The target is a PadR family transcriptional regulator from Bacillales.

Target sequence: MEFVILGLLLLRDLTQYEIKSILERKVSPFYSASLGSIQAALKKLESGGHADRQEVVQGGRRKLVYAISDEGKRHFLDWMKADVPP

Starting nanobody, numbered sequentially along the chain: QVQLVESGGGLVQAGGSLRLSCAASGRTDDILSMGWFRQAPGKERDIVAAILLAGSGTYYADSVKGRFTISRDNAKNTVYLQMNSLKPEDTAVYYCNALEPDDSDDDDLVSWGQGTQVTVSS

The two are predicted to dock like this:
């Protein structure tokens, strides 16, 4: 979960609801991305310094937007390179 | 299971252009993002560009910003890398990849193509 979320955050800053929407639109009928599991993964990424949470006010509403940190970018790319075929 | 096939590589003079293509086949409905990496001889494989397939979002390495453009064909599960103003330092094998949804095994989340050689002569 964490590395997939990092991969999405590399491409765009996202709310937890946007992450859920992306995963549910692209996932097989047997995969379920609960909001609770997404929140747990985001908490781990934030506490590990790999993602930052930002409060954004839009249309008078407050939103929590997650952005990948420089450390999170390196962590994701290192993970991607570890899966390189010979 | 996703299979990726790159095409469009070749030999080009500095200042020239190439367009790379990566066609995905198999279980393509689950692909979250696709991207391009490159590897020069004796170097690590490095990211070039990536694109979100579910919505909008792109990433470019600083060394290629303004020269390379990643795009996609929504109907064909194909991504393109338009490479303009090519330099000799862009010489590398270019690899396409695809990121798939999380499962219990992180090693199965990424698919790679075979690579296509790009050579830029001075």
């Amino acid at each position: 979960m964490e590395f997939v979320i990092l991969g999405l955050l590399l491409l765009r800053d996202l709310t937890q609801y946007e992450i859920k929407s992306i995963l549910e639109r692209k996932v097989s009928p047997f995969y379920s991305a609960s909001l609770g599991s997404i929140q747990a993964a985001l908490k781990k990424l934030e506490s590990g310094g790999h993602a930052d949470r930002q409060e954004v006010v839009q249309g008078g509403r407050r939103k929590l937007v997650y952005a990948i940190s420089d450390e999170g970018k390196r962590h994701f790319l290192d993970w991607m390179k570890a899966d390189v075929p010979p | 299971q996703v299979q990726l096939v790159e095409s469009g590589g070749g030999l080009v003079q500095a200042g020239g252009s190439l367009r790379l293509s990566c066609a995905a086949s198999g279980r393509t409905d689950d692909i979250l993002s696709m991207g391009w990496f490159r590897q020069a001889p004796g170097k690590e494989r490095d990211i070039v560009a990536a694109i979100l397939l579910a919505g909008s979002g792109t990433y470019y390495a600083d060394s290629v910003k303004g020269r390379f453009t990643i795009s996609r064909d929504n109907a064909k599960n194909t991504v393109y890398l338009q490479m303009n103003s090519l330099k000799p330092e862009d010489t590398a094998v270019y690899y396409c990849n695809a990121l798939e949804p999380d499962d219990s095994d992180d090693d199965d989340l990424v698919s790679w193509g075979q690579g296509t050689q790009v050579t830029v002569s001075s």

Every structure and binding outcome here is a computer prediction rather than a measurement.

The first step makes the swaps D30S/L53W/D108E. The binder's Asp30 (CDR1) hydrogen-bonds to the backbone of target Ser28, Leu53 (CDR2) grazes target Lys26, and Asp108 (CDR3) has no steady partner. The modelled interaction gets stronger, and this design becomes the reference, the baseline for subsequent swaps. Ser30 and Trp53 only brush target Lys26, and Glu108 makes no lasting contact, so the contacts do not explain the gain.

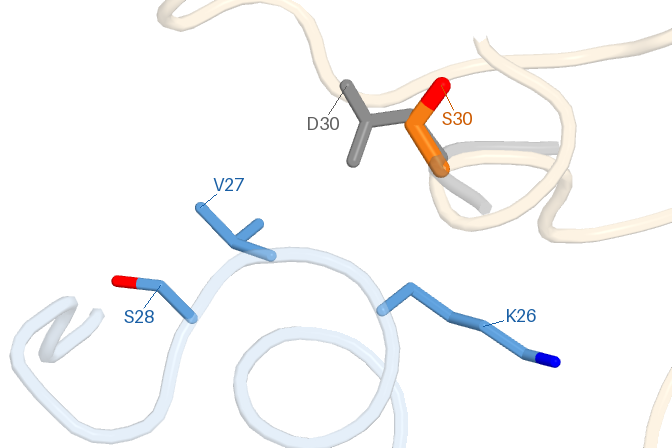
D30S beside target Lys26, Val27 and Ser28, with the old side chain gray, the new one orange and target residues blue. These views use one predicted model apiece and draw its polar contacts as dashes; only those that persist from model to model count as bonds in the text.

S56G/Y59G alters CDR2, where Ser56 skims target Arg12 and Tyr59 rests on target Leu10. The modelled interaction becomes far weaker, and the reference stays. The binder cannot be placed with confidence. Losing the tyrosine ring may remove useful packing, and two glycines may loosen the loop.

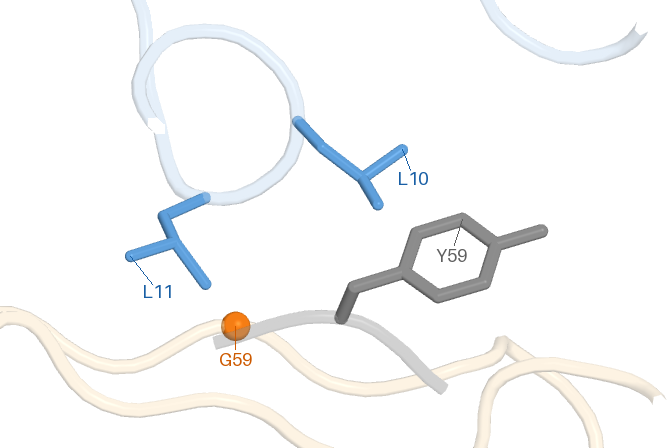
Y59G with target Leu10 and Leu11.

S56K/P101F revisits Ser56, next to target Arg12, and replaces CDR3's Pro101, which lightly touches target Val4 and Val27. This strengthens the modelled interaction, and both swaps join the reference. Lys56 makes a backbone hydrogen bond with target Arg12, while Phe101 lies against target Met1, Val4 and Leu23. The ring plausibly fills a hydrophobic patch that proline hardly reaches, though either swap could be responsible.

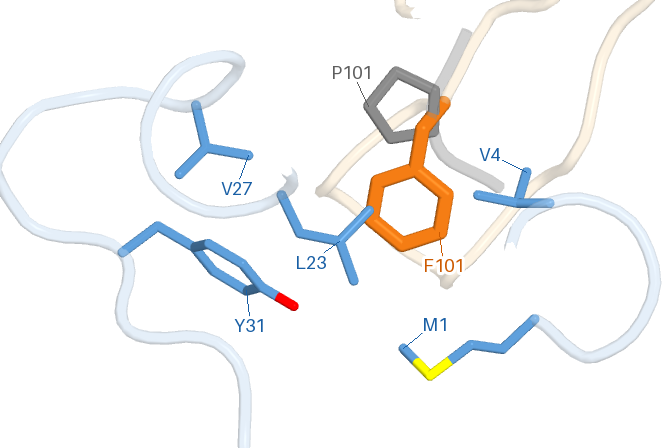
P101F among target Met1, Val4, Leu23, Val27 and Tyr31.

In A50P/I51F/D103E, CDR2's Ala50 and Ile51 start at the edge of target Leu11, and CDR3's Asp103 sits against target Tyr31. A much weaker modelled interaction results, and the swaps are dropped. No reliable bound arrangement emerges. Proline and a bulky ring at the base of CDR2 may disturb the nanobody's own fold.

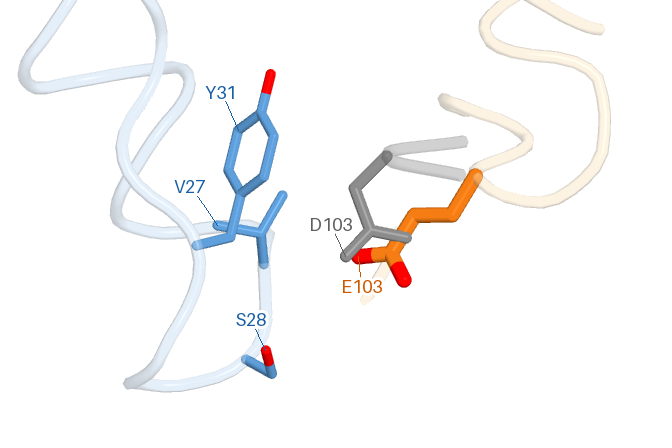
D103E near target Val27, Ser28 and Tyr31, with the variant laid onto the earlier design's pose.

Next comes S33I/D103P/D107S. Ser33 in CDR1 just reaches target Leu11, Asp103 leans on target Tyr31, and CDR3's Asp107 has no stable contact. The modelled interaction grows stronger, making this the new reference. Ile33 nestles against target Gly7, Leu8 and Leu11, Pro103 covers target Val27 and Tyr31, and Ser107 stays free. Matching nonpolar side chains to nonpolar surface probably outweighs losses such as the backbone hydrogen bond from binder Thr58 to target Leu11.

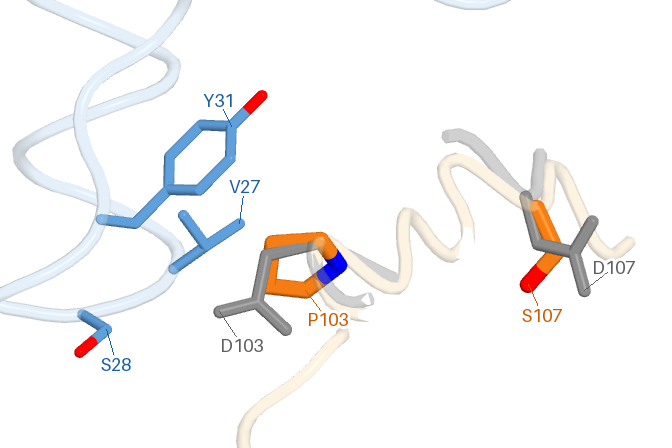
D103P/D107S with target Val27, Ser28 and Tyr31.

I31D/F101L/P103W changes CDR1's Ile31, which has a backbone hydrogen bond with target Lys26, along with Phe101, now on target Val4 and Val27, and Pro103, on target Val27 and Tyr31. The modelled interaction weakens, so the reference holds. Leu101 and Trp103 reach more of the target, but Asp31 loses the hydrogen bond and binder Leu32 leaves target Leu8. Unsettling CDR1 may cost more than the wider CDR3 contact returns.

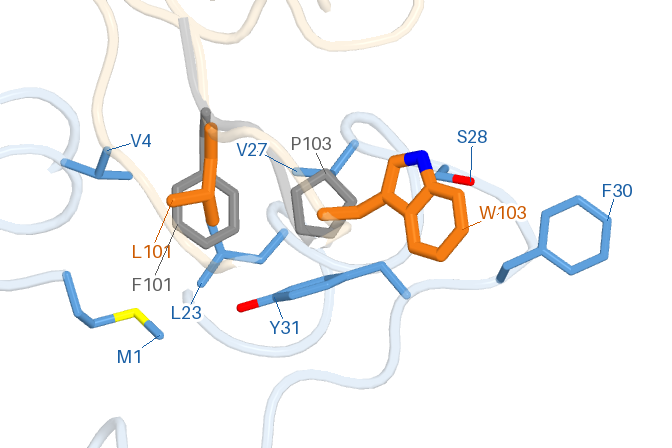
F101L/P103W with target residues including Val4, Val27, Phe30 and Tyr31.

L52M/L99K/P103E replaces three packed residues: CDR2's Leu52 on target Leu11 and Ile22, CDR3's Leu99 on target Phe76 and Trp79, and Pro103 on target Val27 and Tyr31. The modelled interaction is far weaker, and none is kept. The binder's placement becomes uncertain. One likely problem is the cost of burying lysine's charge where leucine meets a hydrophobic surface.

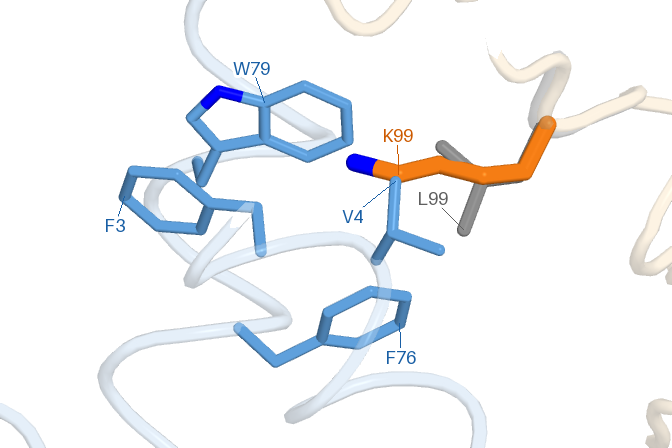
L99K near target Phe3, Val4, Phe76 and Trp79.

Before I31S/T58D/V110S, Ile31 has its backbone bond to target Lys26, CDR2's Thr58 grazes target Leu11, and CDR3's Val110 presses on target Trp79 and Met80. The step gives a weaker modelled interaction and is set aside. Ser31 and Asp58 preserve their predecessors' contacts. Ser110 gains a hydrogen bond to the backbone of target Met80 but loses target Trp79, suggesting that nonpolar cover is worth more here.

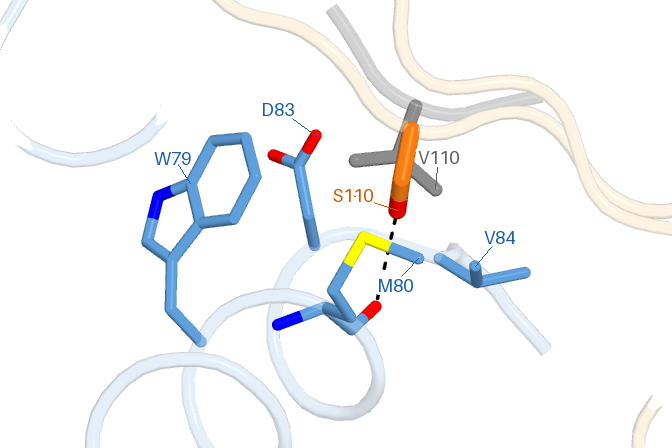
V110S beside target Trp79, Met80, Asp83 and Val84.

Y59M/L99M/E108V follows. Tyr59 contacts target Leu10 and hydrogen-bonds to target Lys73, and Leu99 meets target Phe76 and Trp79. In the current reference, Glu108 hydrogen-bonds to the backbone of target Met1, Phe3 and Val4 and also touches target Trp79. The modelled interaction gets weaker, leaving the reference in place. Met99 keeps leucine's partners, but Met59 loses target Lys73 and Val108 retains only target Trp79. A carboxylate suits the exposed backbone amides at the start of a helix, so removing it may contribute.

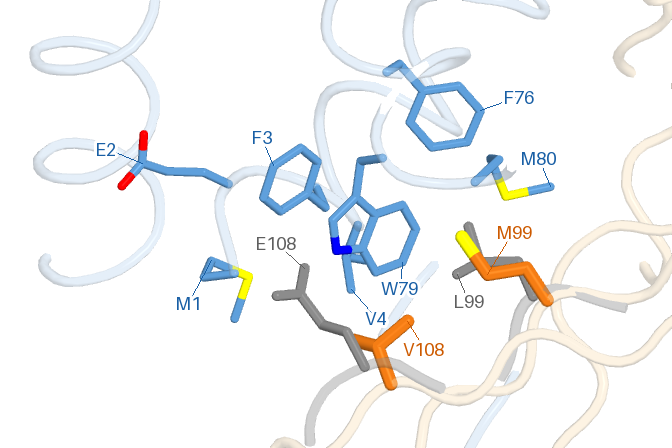
E108V/L99M with target Met1 through Val4, Phe76, Trp79 and Met80.

L52I/A54G/L99D acts on Leu52, against target Leu11 and Ile22, on CDR2's Ala54, just reaching target Arg25 and Lys26, and on Leu99, against target Phe76 and Trp79. The modelled interaction weakens sharply, and the swaps are discarded. Ile52 loses target Ile22, Gly54 has no steady partner, and Asp99 scarcely meets the target's aromatic rings. As with lysine, a charge at binder position 99 seems poorly suited to that surface.

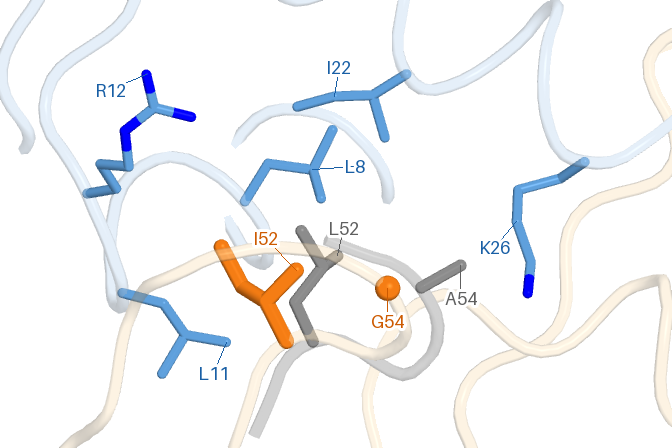
L52I/A54G near target Leu8, Leu11, Arg12, Ile22 and Lys26.

In D29S/G57R/P103K, CDR1's Asp29 begins with a backbone hydrogen bond to target Lys26, CDR2's Gly57 brushes target Leu11, and Pro103 lies on target Val27 and Tyr31. The reference survives, as the modelled interaction comes out weaker. Lys103 adds a hydrogen bond to target Ser28, but Ser29 loses its bond and Arg57 sits close to target Arg12. Repulsion between those arginines is a plausible cost.

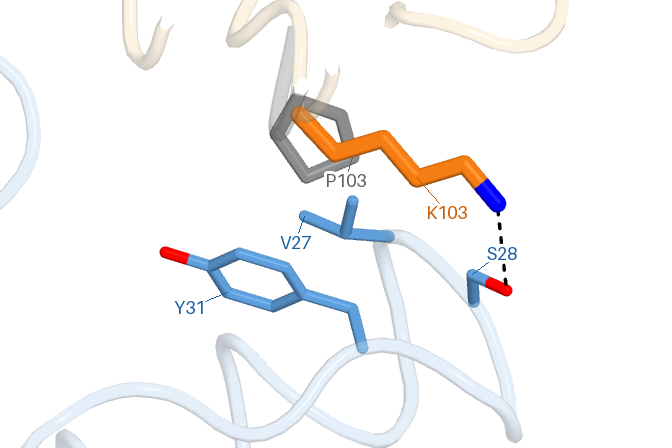
P103K with target Val27, Ser28 and Tyr31.

D29E/S30D stays within CDR1, where Asp29 bonds to target Lys26 and Ser30 skims the same residue. The modelled interaction is essentially unchanged, and the reference is retained. Glu29 only grazes that lysine, and Asp30 has no steady contact. The backbone hydrogen bond at binder position 29 therefore appears dispensable.

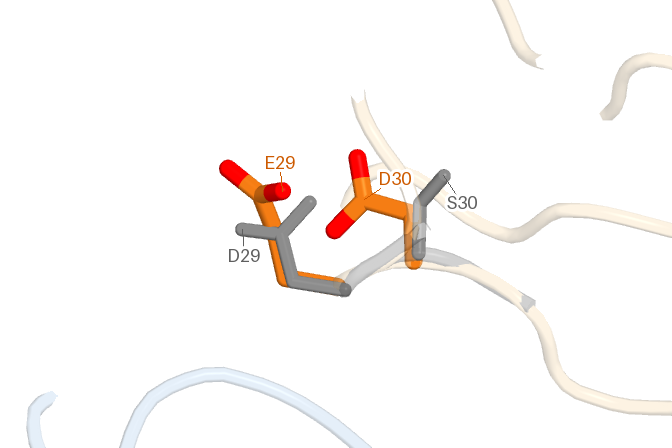
D29E/S30D, with no target residue close enough to be drawn.

G55R/Y59D/F101M replaces CDR2's Gly55, faintly touching target Arg25, together with Tyr59, on target Leu10 and Lys73, and Phe101, on target Val4 and Val27. The modelled interaction gets much weaker, and nothing carries forward. Arg55 reaches target Ile22 but nears the like charge of target Arg12. Asp59 forms a salt bridge with target Lys73 while giving up target Leu10, and Met101 trades target Val27 for Met1. New ion pairing apparently cannot offset the repulsion and the loss of two rings.

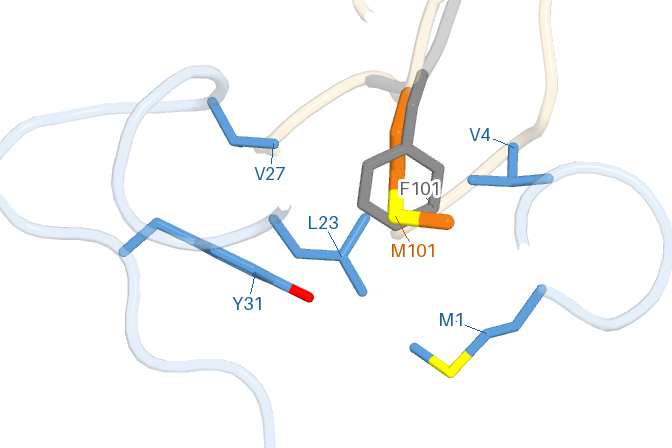
F101M among target Met1, Val4, Leu23, Val27 and Tyr31.

I31L/L99P/F101M involves Ile31, bonded to target Lys26, Leu99, on target Phe76 and Trp79, and Phe101, on target Val4 and Val27. Here too the modelled interaction is far weaker, and the reference stands. Leu31 loses the bond, Pro99 shifts from target Phe76 toward Met80, and Met101 adds target Met1. Binder Leu32 also leaves target Val4 and Leu8, so altered loop shapes may be disrupting nearby packing.

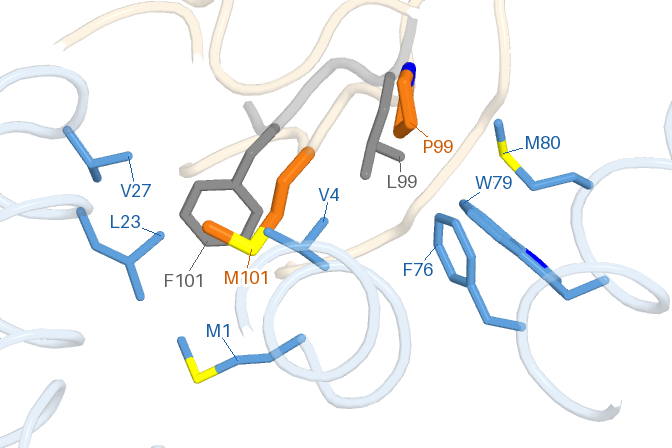
F101M/L99P with target residues including Val4, Val27, Phe76 and Trp79.

W53Q/P103N exchanges Trp53, in glancing contact with target Lys26, and Pro103, on target Val27 and Tyr31. The modelled interaction holds about level, and the swaps are not adopted. Gln53 and Asn103 keep the same partners, suggesting that neither position needs its ring.

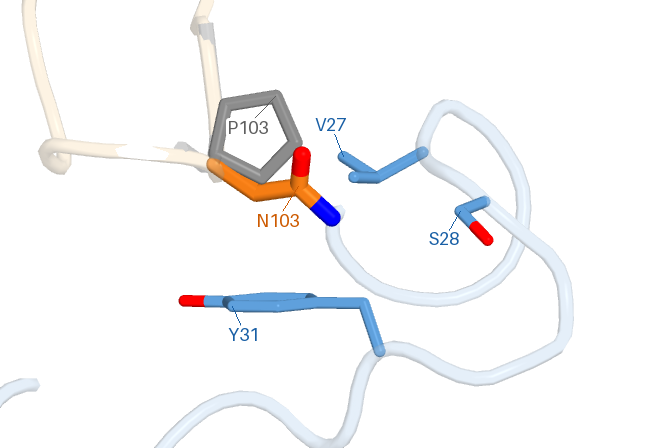
P103N beside target Val27, Ser28 and Tyr31.

G57D/F101P/E108D changes Gly57, at the edge of target Leu11, Phe101, on target Val4 and Val27, and Glu108, bonded to the target's N-terminal backbone. The modelled interaction turns weaker, and the reference remains. Asp57 gains a salt bridge with target Arg12, Asp108 keeps glutamate's contacts, and Pro101 still touches both target valines. Proline may fill that patch less fully than phenylalanine, though binder Ile31 and Leu52 also lose contacts and the cause is uncertain.

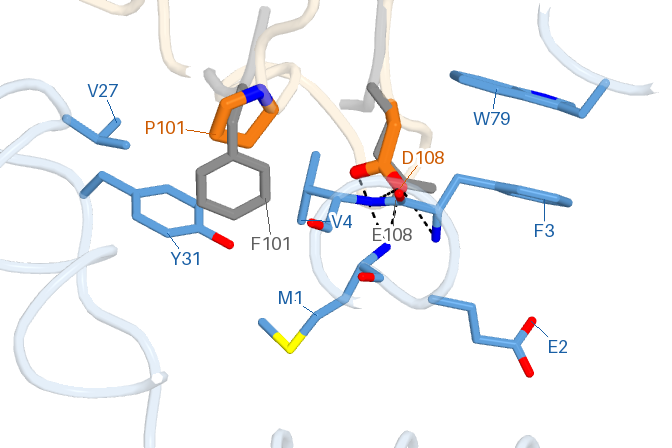
E108D/F101P with target Met1 through Val4, Val27, Tyr31 and Trp79.

The best design overall is the reference from the fifth step, carrying D30S/S33I/L53W/S56K/P101F/D103P/D107S/D108E. Its modelled interaction is far stronger than that of the starting nanobody, and its interface is confidently predicted.

Final sequence: QVQLVESGGGLVQAGGSLRLSCAASGRTDSILIMGWFRQAPGKERDIVAAILWAGKGTYYADSVKGRFTISRDNAKNTVYLQMNSLKPEDTAVYYCNALEFDPSDDSELVSWGQGTQVTVSS

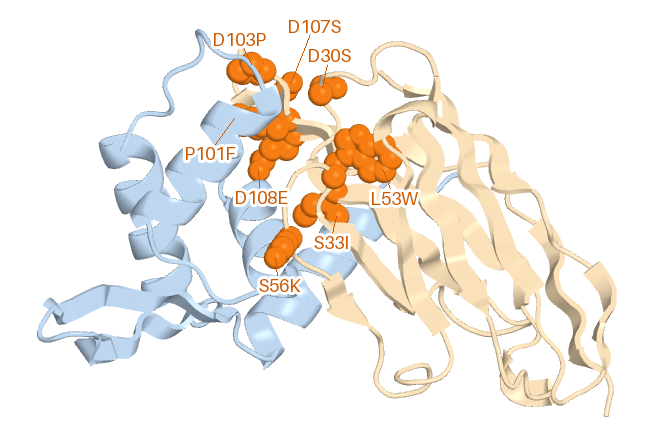
The whole final complex, with the target pale blue, the binder pale orange and side chains that differ from the start as orange spheres.

The predictions favor broad hydrophobic coverage of this target's helices, although swaps always come in groups and individual preferences are inferred. Aliphatic side chains at binder positions 32, 33 and 52 cover the surface around target Leu8 and Leu11. Binder Leu99 and Val110 cover target Phe76, Trp79 and Met80, while framework Phe37, Ile47 and Trp112 extend the contact to target Leu77 and Val84. Aromatic residues are favored at binder position 101, against target Val4 and Val27, and at 59, where tyrosine offers both packing and a hydrogen bond.

The favored polar features are an acid at binder position 108 facing the target's N-terminal backbone, a salt bridge from binder Glu44 to target Lys81, and backbone hydrogen bonds from binder Ile31 and Lys56 to target Lys26 and Arg12. Binder positions 29, 30, 53 and 103 tolerate some variation. The predictions argue against charge or proline at binder position 99, serine at 110, arginine at 55 or 57, loss of the rings at 59 or 101, and proline or added bulk at the base of CDR2. They also discourage trading away hydrophobic packing for a new hydrogen bond or salt bridge.